Side-chain swaps in a nanobody against ant replication protein A

The target is the 70 kDa DNA-binding subunit of replication protein A from ants (Formicidae), possibly a single domain of it.

Target sequence: MYNLTEGALEKIMRDIDVPNPVLQVLSYKKLPRNANKDGSGNDRFRLLISDGQKLNSFTMLSAQLNDLITKNILNDYAICEITKYFMSSVYNNGEYKRVMLILDMEVLVSGDQVGNKIGNPTNIEMKP

Starting nanobody, numbered sequentially along the chain: QVQLQESGGGLVQAGGSLRLSCAASGNISPDYSMGWYRQAPGKEREFVAGINPTKTVYADSVKGRFTISRDNAKNTVYLQMNSLKPEDTAVYYCAADDVRDGFEYWGQGTQVTVSS

Predicted complex (target, then binder):
């Protein structure tokens, strides 16, 4: 059983590098496709992640990692090591929002084995 | 609408070098993350290198040998690959991610073959 990297999300949101944080993926949501003419492209998934103290719902999975979801390797409550990620700023409604983009990760413990949310994490503040 | 076009792949002997390019057409925000993934026959696609406005990241297997760089004026990302090994043989895919619209854009891939 792995311990979560508590405090990691608050540091990451402040651009403090946290190498290989161990986080819990509480759930994921498949994003609707845009009304794009070509209609092509990969499904995208947004994750709800926890470090045991804070939650972040503005986390995107690189489409290169979709197989983790479609093969049920990554599932609700899974404990994962995030091995490569970026923070991105996204313009929305006249403001920039901070979005975590997961580029590479490893599922350490299947969500079936974990079975529940670890701790009582609260939403992270996007800005003061 | 963004389209990506890779170039620079080919056959090279072990210990050699190649430089891959990925030119993006269309309107690209400077906030795009861009990067390279690769897939060898019979294996899962794996992350190689990524770049955004402030950082670069590398897979551990290529760190010190590969360098990613970006020319925003040309909307082009480069992957300089040095000290190539047969295990680097794969199709290399360029990707661009503008997380705002839920799309990740991919190129068609370019073959890199490293002979012993």
């Amino acid at each position: 059983m792995y311990n979560l990297t508590e405090g990691a999300l608050e540091k990451i949101m402040r651009d403090i590098d946290v190498p290989n944080p161990v986080l819990q993926v509480l759930s994921y949501k498949k994003l609707p496709r845009n009304a794009n003419k070509d209609g092509s492209g990969n499904d995208r998934f947004r994750l709800l992640i926890s470090d045991g103290q804070k939650l972040n719902s503005f986390t995107m999975l690189s489409a290169q990692l979709n197989d983790l979801i479609t093969k049920n390797i990554l599932n609700d409550y899974a404990i994962c090591e995030i091995t490569k990620y970026f923070m991105s700023s996204v313009y929305n409604n006249g403001e920039y929002k901070r979005v975590m983009l997961i580029l590479d990760m490893e599922v350490l413990v299947s969500g079936d084995q974990v079975g529940n949310k670890i701790g009582n994490p609260t939403n992270i503040e996007m800005k003061p | 609408q963004v389209q990506l076009q890779e170039s620079g792949g080919g056959l090279v002997q072990a210990g050699g070098s190649l430089r891959l390019s990925c030119a993006a057409s269309g309107n690209i925000s400077p906030d795009y993350s861009m990067g390279w993934y690769r897939q060898a026959p019979g294996k899962e696609r794996e992350f190689v290198a990524g770049i955004n406005p402030t950082k670069t990241v590398y897979a551990d297997s290529v760190k010190g040998r590969f360098t990613i760089s970006r020319d925003n004026a040309k909307n082009t990302v480069y992957l300089q690959m040095n000290s190539l090994k047969p295990e680097d043989t794969a199709v290399y895919y360029c990707a661009a991610d503008d997380v705002r619209d839920g799309f990740e854009y991919w190129g068609q891939g370019t073959q890199v073959t490293v002979s012993s």

All structures and changes in binding described here are computed predictions rather than measurements.

1. The first variant carries p.Tyr58Asp/p.Asp97Trp/p.Val99Tyr, and predicted binding is about the same as for the starting design. In CDR3, Trp97 gives up the aspartate's salt bridge to target Arg44 and adds contact with target Leu103, while Tyr99 spreads beyond target Val90 and Val99 to Ser88 and Leu101. CDR2 position 58 keeps its hydrogen bond to target Lys84, which uses the binder's backbone. Gains and losses may cancel, and the start remains the running best.

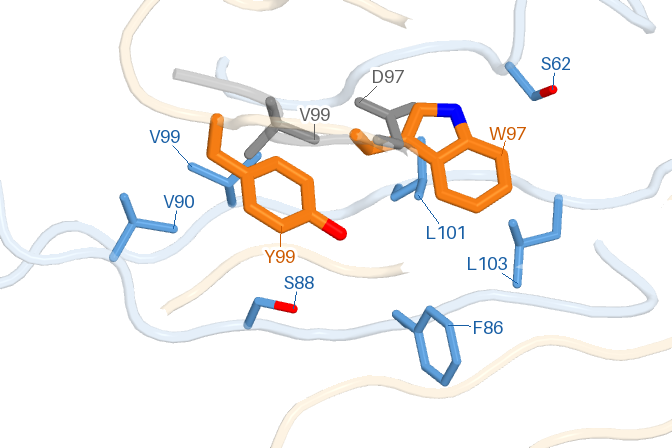
Swaps p.Val99Tyr and p.Asp97Trp near target Val90, Val99, Leu101 and Leu103, with old side chains in gray, new ones in orange and target residues in blue. Dashes in these pictures mark polar contacts in a single prediction; the text counts only contacts that most of the models share.

2. With p.Gly102Phe/p.Phe103Glu in CDR3, predicted binding is essentially unchanged. Gly102 only grazes target Arg44, whereas Phe102 lies against target Leu31 and Met60 and hydrogen-bonds to Arg44 through its backbone. Position 103 loses its own backbone bond to that arginine and exchanges target Asn36 for Lys37. This looks like an even trade, and the pair is not kept.

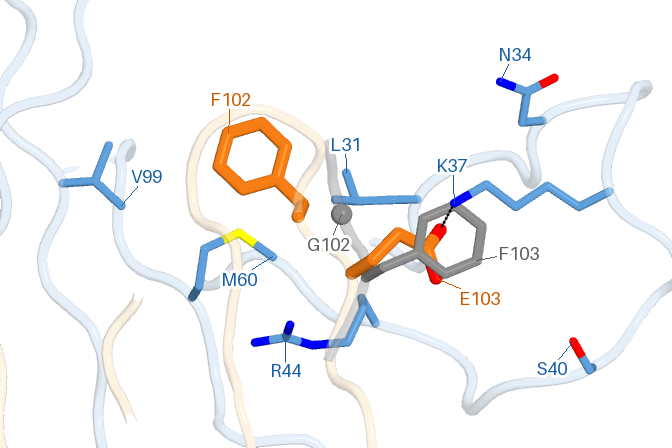
Swaps p.Phe103Glu and p.Gly102Phe, with target Leu31, Lys37, Arg44 and Met60.

3. On its own, p.Val99Leu leaves predicted binding about level. The longer side chain still touches target Val90 and Val99 and now reaches Met60, but binder Phe103 loses its backbone bond to target Arg44. Leucine appears to fit this hydrophobic patch without a net benefit, so the running best stays.

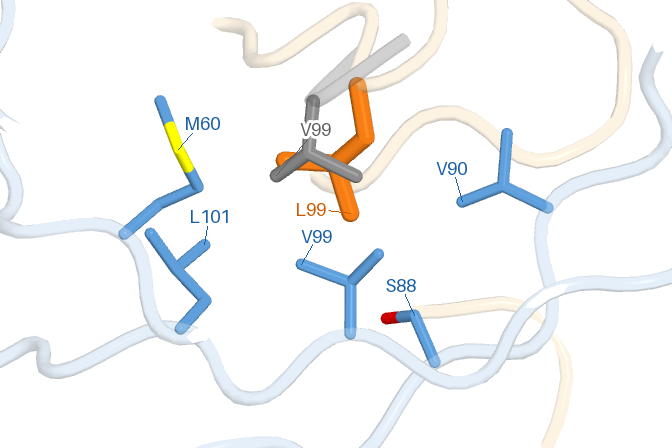
Swap p.Val99Leu among target Met60, Val90, Val99 and Leu101.

4. The variant p.Ser33Phe/p.Gly102Asp is predicted to bind far more weakly. Originally, Ser33 in CDR1 rests against target Phe86, and Gly102 sits at the edge of target Arg44. The variant cannot be placed on the target with confidence, so it has no reliable contacts to compare. Crowding by the new ring is plausible, but either swap could be responsible, and both are dropped.

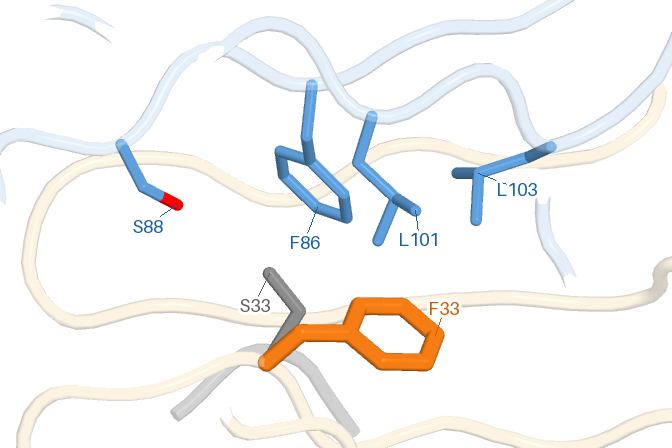
Swap p.Ser33Phe, with target Phe86, Ser88, Leu101 and Leu103.

5. Predicted binding is much weaker with p.Gly50Asp in CDR2. Gly50 makes only slight contact with target Phe86, and the variant yields no dependable binding pose. A carboxylate beside an aromatic ring would probably give up water without finding a charged partner. Glycine stays.

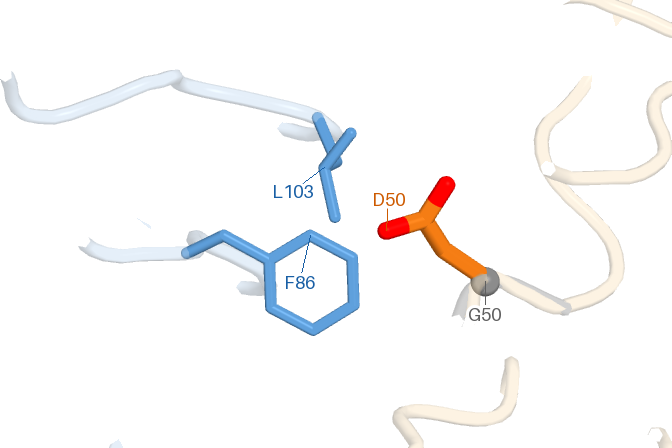
Swap p.Gly50Asp, laid onto the earlier design's pose, beside target Phe86 and Leu103.

6. Next comes p.Val99Asp/p.Asp101Asn, which is inferior by the score. Binder Val99 packs against target Val90 and Val99, but Asp99 hardly meets them. Binder position 101 has no stable contact before or after. Putting a charge on a hydrophobic patch is the likelier cause, though the swaps are not separated, and neither is kept.

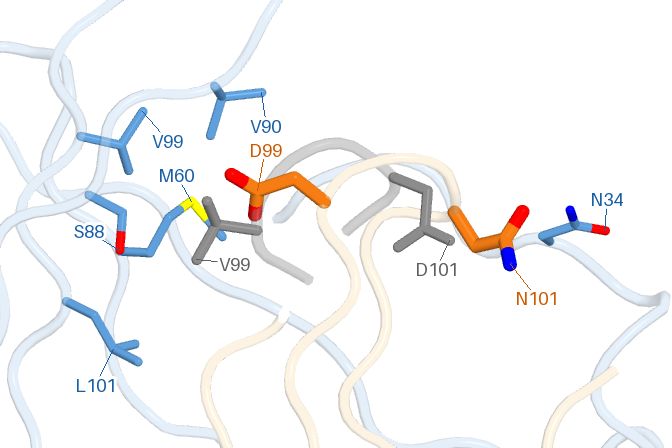
Swaps p.Val99Asp and p.Asp101Asn, with target Asn34, Val90, Val99 and Leu101.

7. The combination p.Lys55Tyr/p.Ala59Tyr/p.Ala95His is predicted to bind more weakly. In CDR2, Tyr55 replaces a salt bridge to target Asp17 with a hydrogen bond to Asp15 and packing on Asp15, Phe86 and Met87. Tyr59, like the alanine, only brushes target Lys84, and His95 in CDR3 loses a faint contact with target Gln64. In the framework, Arg45 loses its hydrogen bond to target Gln64, and Phe47 leaves target Lys84 and Asp104. These losses may outweigh the new contacts, and the variant is set aside.

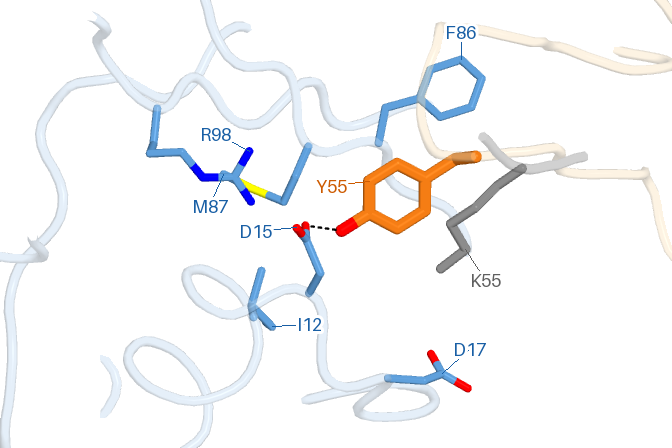
Swap p.Lys55Tyr, with target Asp15, Asp17, Phe86 and Met87.

8. For p.Phe103Leu/p.Glu104Lys, predicted binding is far weaker. Before the swaps, Phe103 touches target Asn36, and Glu104 lies against target Arg44 while hydrogen-bonding to Ser62 and the backbone of Ala63. Afterwards no credible pose emerges. Reversing the charge could break those bonds and repel the arginine, although Leu103 may contribute. The start is still the running best.

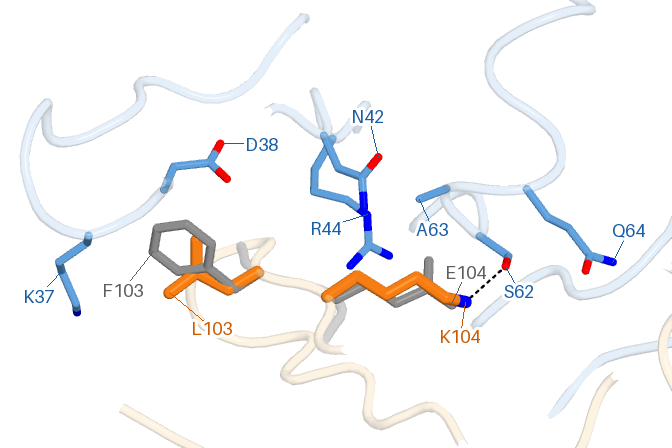
Swaps p.Glu104Lys and p.Phe103Leu, with target Arg44, Ser62, Ala63 and Gln64.

9. The variant p.Val57Ile/p.Asp97Tyr/p.Val99Leu is predicted to bind more tightly. Tyr97 gives up the salt bridge to target Arg44, but its ring packs on target Ser62, Leu101 and Leu103, and it hydrogen-bonds to Ser62. Tyrosine seems well suited to a spot where leucines border a polar group. Ile57 in CDR2 adds target Lys84 to its contact with Phe86, and Leu99 adds target Leu101. Since Leu99 alone made little difference, the gain probably involves the other swaps. All three enter the new running best.

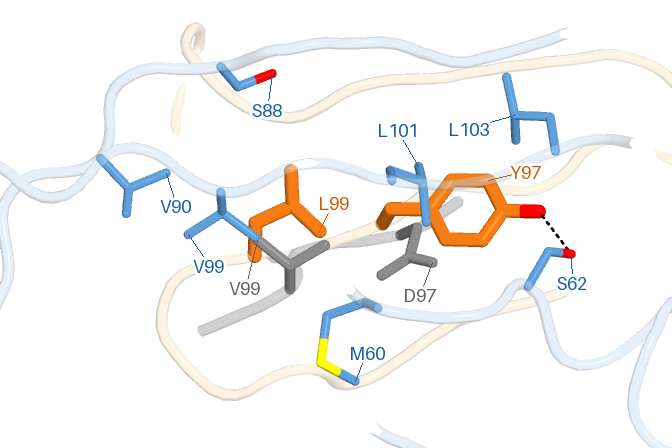
Swaps p.Val99Leu and p.Asp97Tyr, with target Ser62, Val90, Val99, Leu101 and Leu103.

10. Applied to that design, p.Asn52Gly/p.Ala59Gln/p.Leu99Ile is far inferior by the score. Gly52 in CDR2 loses most of the asparagine's contact with target Phe86, Gln59 has no lasting partner, and Ile99 touches target Met60 in place of Leu101. The whole pose shifts, and framework Tyr37 loses its hydrogen bond to target Ser62. Reduced support at target Phe86 may unseat the binder, but no swap is isolated. None is carried forward.

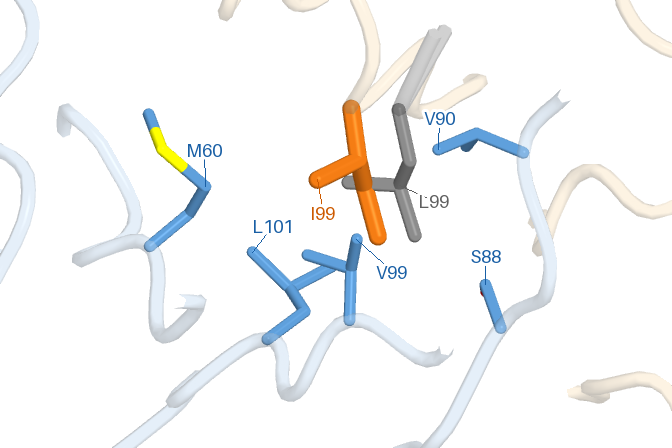
Swap p.Leu99Ile among target Met60, Val90, Val99 and Leu101.

11. Predicted binding is stronger with the single CDR3 swap p.Asp101Tyr. In the running best, Asp101 has a salt bridge to target Lys37 and a backbone bond to target Arg44, whereas Tyr101 merely skims target Asn92. The bond to Arg44 passes to binder Gly102, and binder Glu104 loses its bond to target Ser62. These contacts do not explain the gain. The variant becomes the running best.

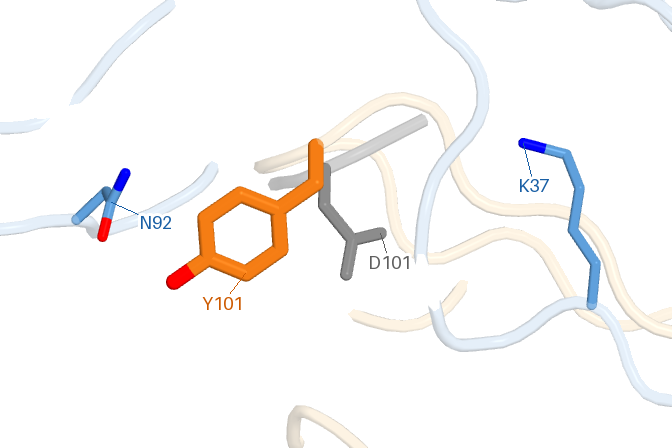
Swap p.Asp101Tyr, with target Lys37 and Asn92.

12. With the reversion p.Tyr97Asp, the nanobody is predicted to bind more weakly. Aspartate restores the salt bridge to target Arg44 and still touches Leu101, but loses Leu103 and the hydrogen bond to Ser62. This swap isolates position 97, and suggests that the ring and hydroxyl are worth more here than an ion pair, which must compete with water. Tyr97 is retained.

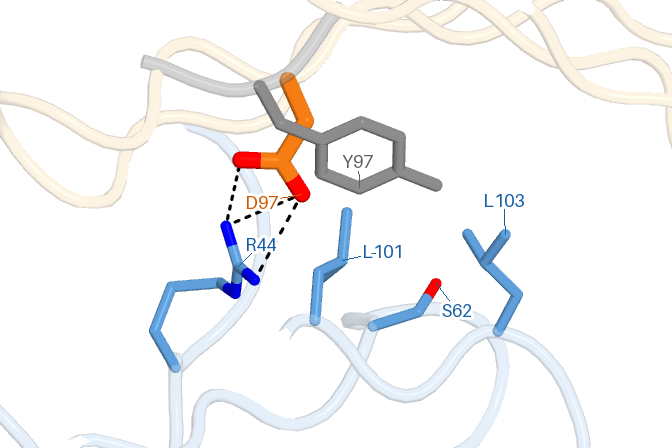
Swap p.Tyr97Asp, with target Arg44, Ser62, Leu101 and Leu103.

13. The pair p.Asn52Pro/p.Tyr105Phe gives much weaker predicted binding. Asn52 packs against target Phe86 and hydrogen-bonds to Ser88, while Tyr105 in CDR3 has no consistent contact. The variant finds no trustworthy pose. Proline is the more likely cause, since it removes the side-chain amide and constrains the backbone, but it is not tested alone. Both swaps are discarded.

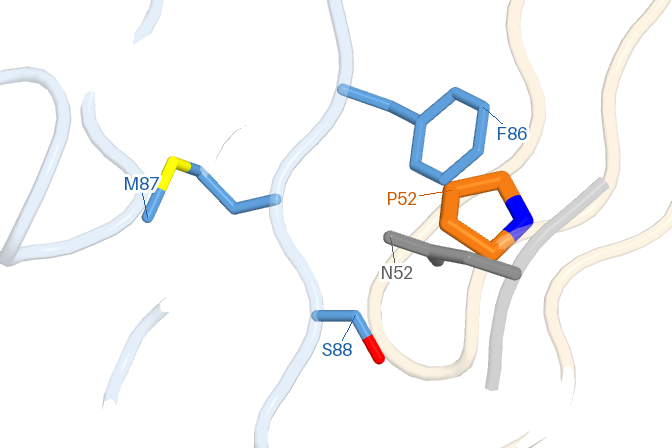
Swap p.Asn52Pro beside target Phe86, Met87 and Ser88.

14. The variant p.Leu99Phe/p.Gly102Ile is predicted to bind far more weakly. Phe99 adds target Ser88 and Val90 to the leucine's contacts with Val99 and Leu101, and Ile102 reaches target Leu31 and Met60. Yet hydrogen bonds disappear between binder Arg45 and target Gln64, binder Asn52 and target Ser88, and binder Tyr97 and target Ser62. Tyr99 and Phe102 were each tolerated in earlier variants, so size alone is an unlikely explanation. This particular combination may fit awkwardly, and the running best stands.

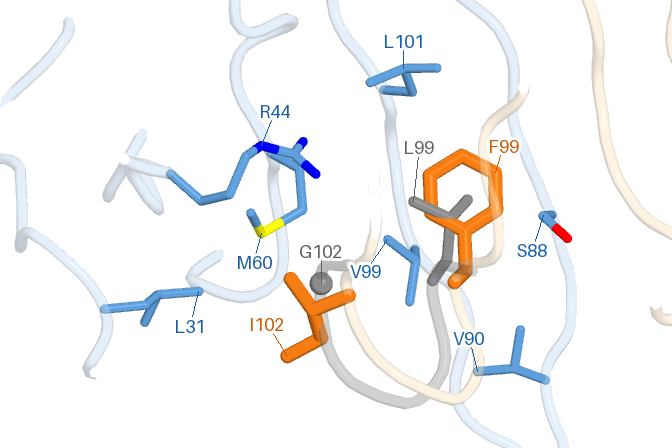
Swaps p.Leu99Phe and p.Gly102Ile, with target Leu31, Met60, Val90, Val99 and Leu101.

15. Now p.Gly102Phe/p.Phe103Glu is tried on the running best, and it is superior by the score. Where Gly102 offered only a backbone bond to target Arg44, Phe102 nestles among target Leu31, Arg46, Phe58, Thr59, Met60 and Val99. Glu103 turns simple contact with target Asn34 into a hydrogen bond and forms a salt bridge with Arg44. The same pair made no real difference in variant 2, so the intervening swaps presumably let CDR3 settle differently. Both join the running best, and they share the credit.

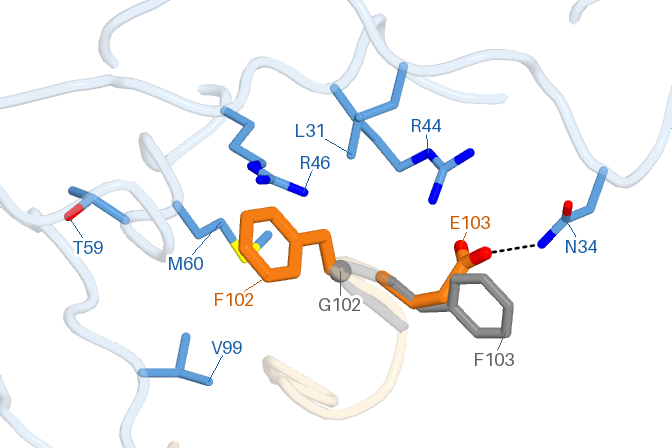
Swaps p.Gly102Phe and p.Phe103Glu, with target Leu31, Asn34, Arg44, Arg46 and Met60.

16. Predicted binding holds roughly steady with p.Thr54Val/p.Tyr101Glu. CDR2 position 54 has no regular target contact with either side chain. Glu101 keeps the tyrosine's backbone bond to target Arg44 and adds a hydrogen bond to target Asn34. In this setting, binder position 101 seems to need no ring and to tolerate a negative charge. The running best is unchanged.

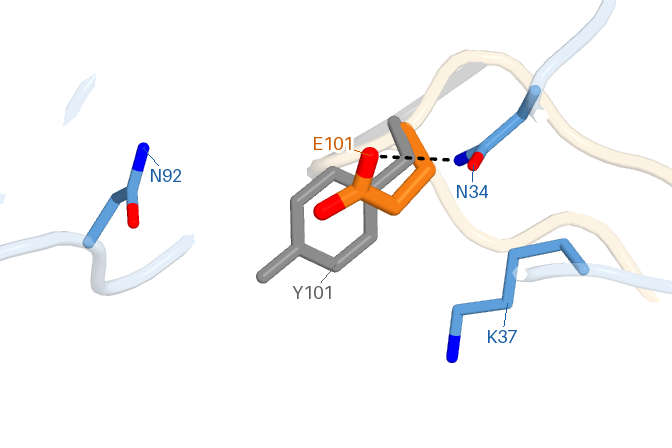
Swap p.Tyr101Glu, with target Asn34, Lys37 and Asn92.

17. When p.Gly50Asp is made in this design, predicted binding is much weaker. Unlike the glycine, which scarcely reaches target Phe86, Asp50 presses against both Phe86 and Leu103. Framework Tyr37 also loses its hydrogen bond to the backbone of target Leu103. Together with variant 5, this suggests that a charge is costly on this hydrophobic surface. Gly50 remains.

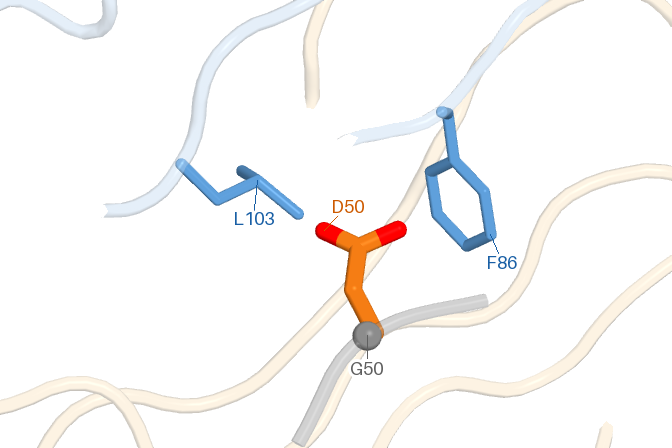
Swap p.Gly50Asp against target Phe86 and Leu103.

The overall best is variant 15, which carries p.Val57Ile/p.Asp97Tyr/p.Val99Leu/p.Asp101Tyr/p.Gly102Phe/p.Phe103Glu. It is predicted to bind far more tightly than the start, and its interface is modelled with confidence.

Final sequence: QVQLQESGGGLVQAGGSLRLSCAASGNISPDYSMGWYRQAPGKEREFVAGINPTKTIYADSVKGRFTISRDNAKNTVYLQMNSLKPEDTAVYYCAAYDLRYFEEYWGQGTQVTVSS

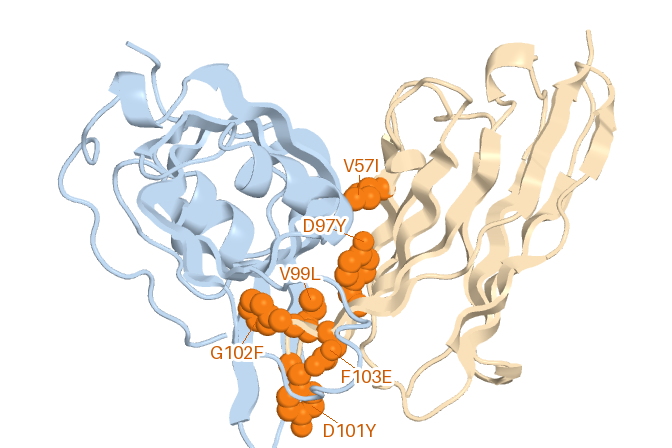
The whole final complex, with the target in pale blue, the binder in pale orange and side chains that differ from the start as orange spheres.

The predictions favor a binder that covers the hydrophobic face of this target's strands, mainly with CDR3. Binder position 97 prefers tyrosine to aspartate, covering target Leu101 and Leu103 while bonding to Ser62. Position 99 suits a nonpolar residue such as leucine or valine against target Val90 and Val99. Once the earlier swaps are in place, phenylalanine at 102, near target Leu31 and Met60, is favored together with glutamate at 103, facing target Arg44. Binder position 101 appears more permissive.

Around that core, the modelled interface relies on binder Glu104 bonding to target Ser62 and Ala63, and on Asn52 and Ile57 resting on target Phe86. Framework Tyr37, Arg45 and Trp106 meet target Gln64, and Phe47 covers target Lys84, Leu103 and Asp104, though these framework positions are never varied.

The clearest thing to avoid is aspartate at binder position 50. With less certainty, because they come in combinations, the predictions also disfavor aspartate at 99, lysine at 104, glycine or proline at 52, and Phe99 paired with Ile102. Added contacts alone are a poor guide: the favored side chains match the chemistry of the target patch they face and suit the rest of their loop.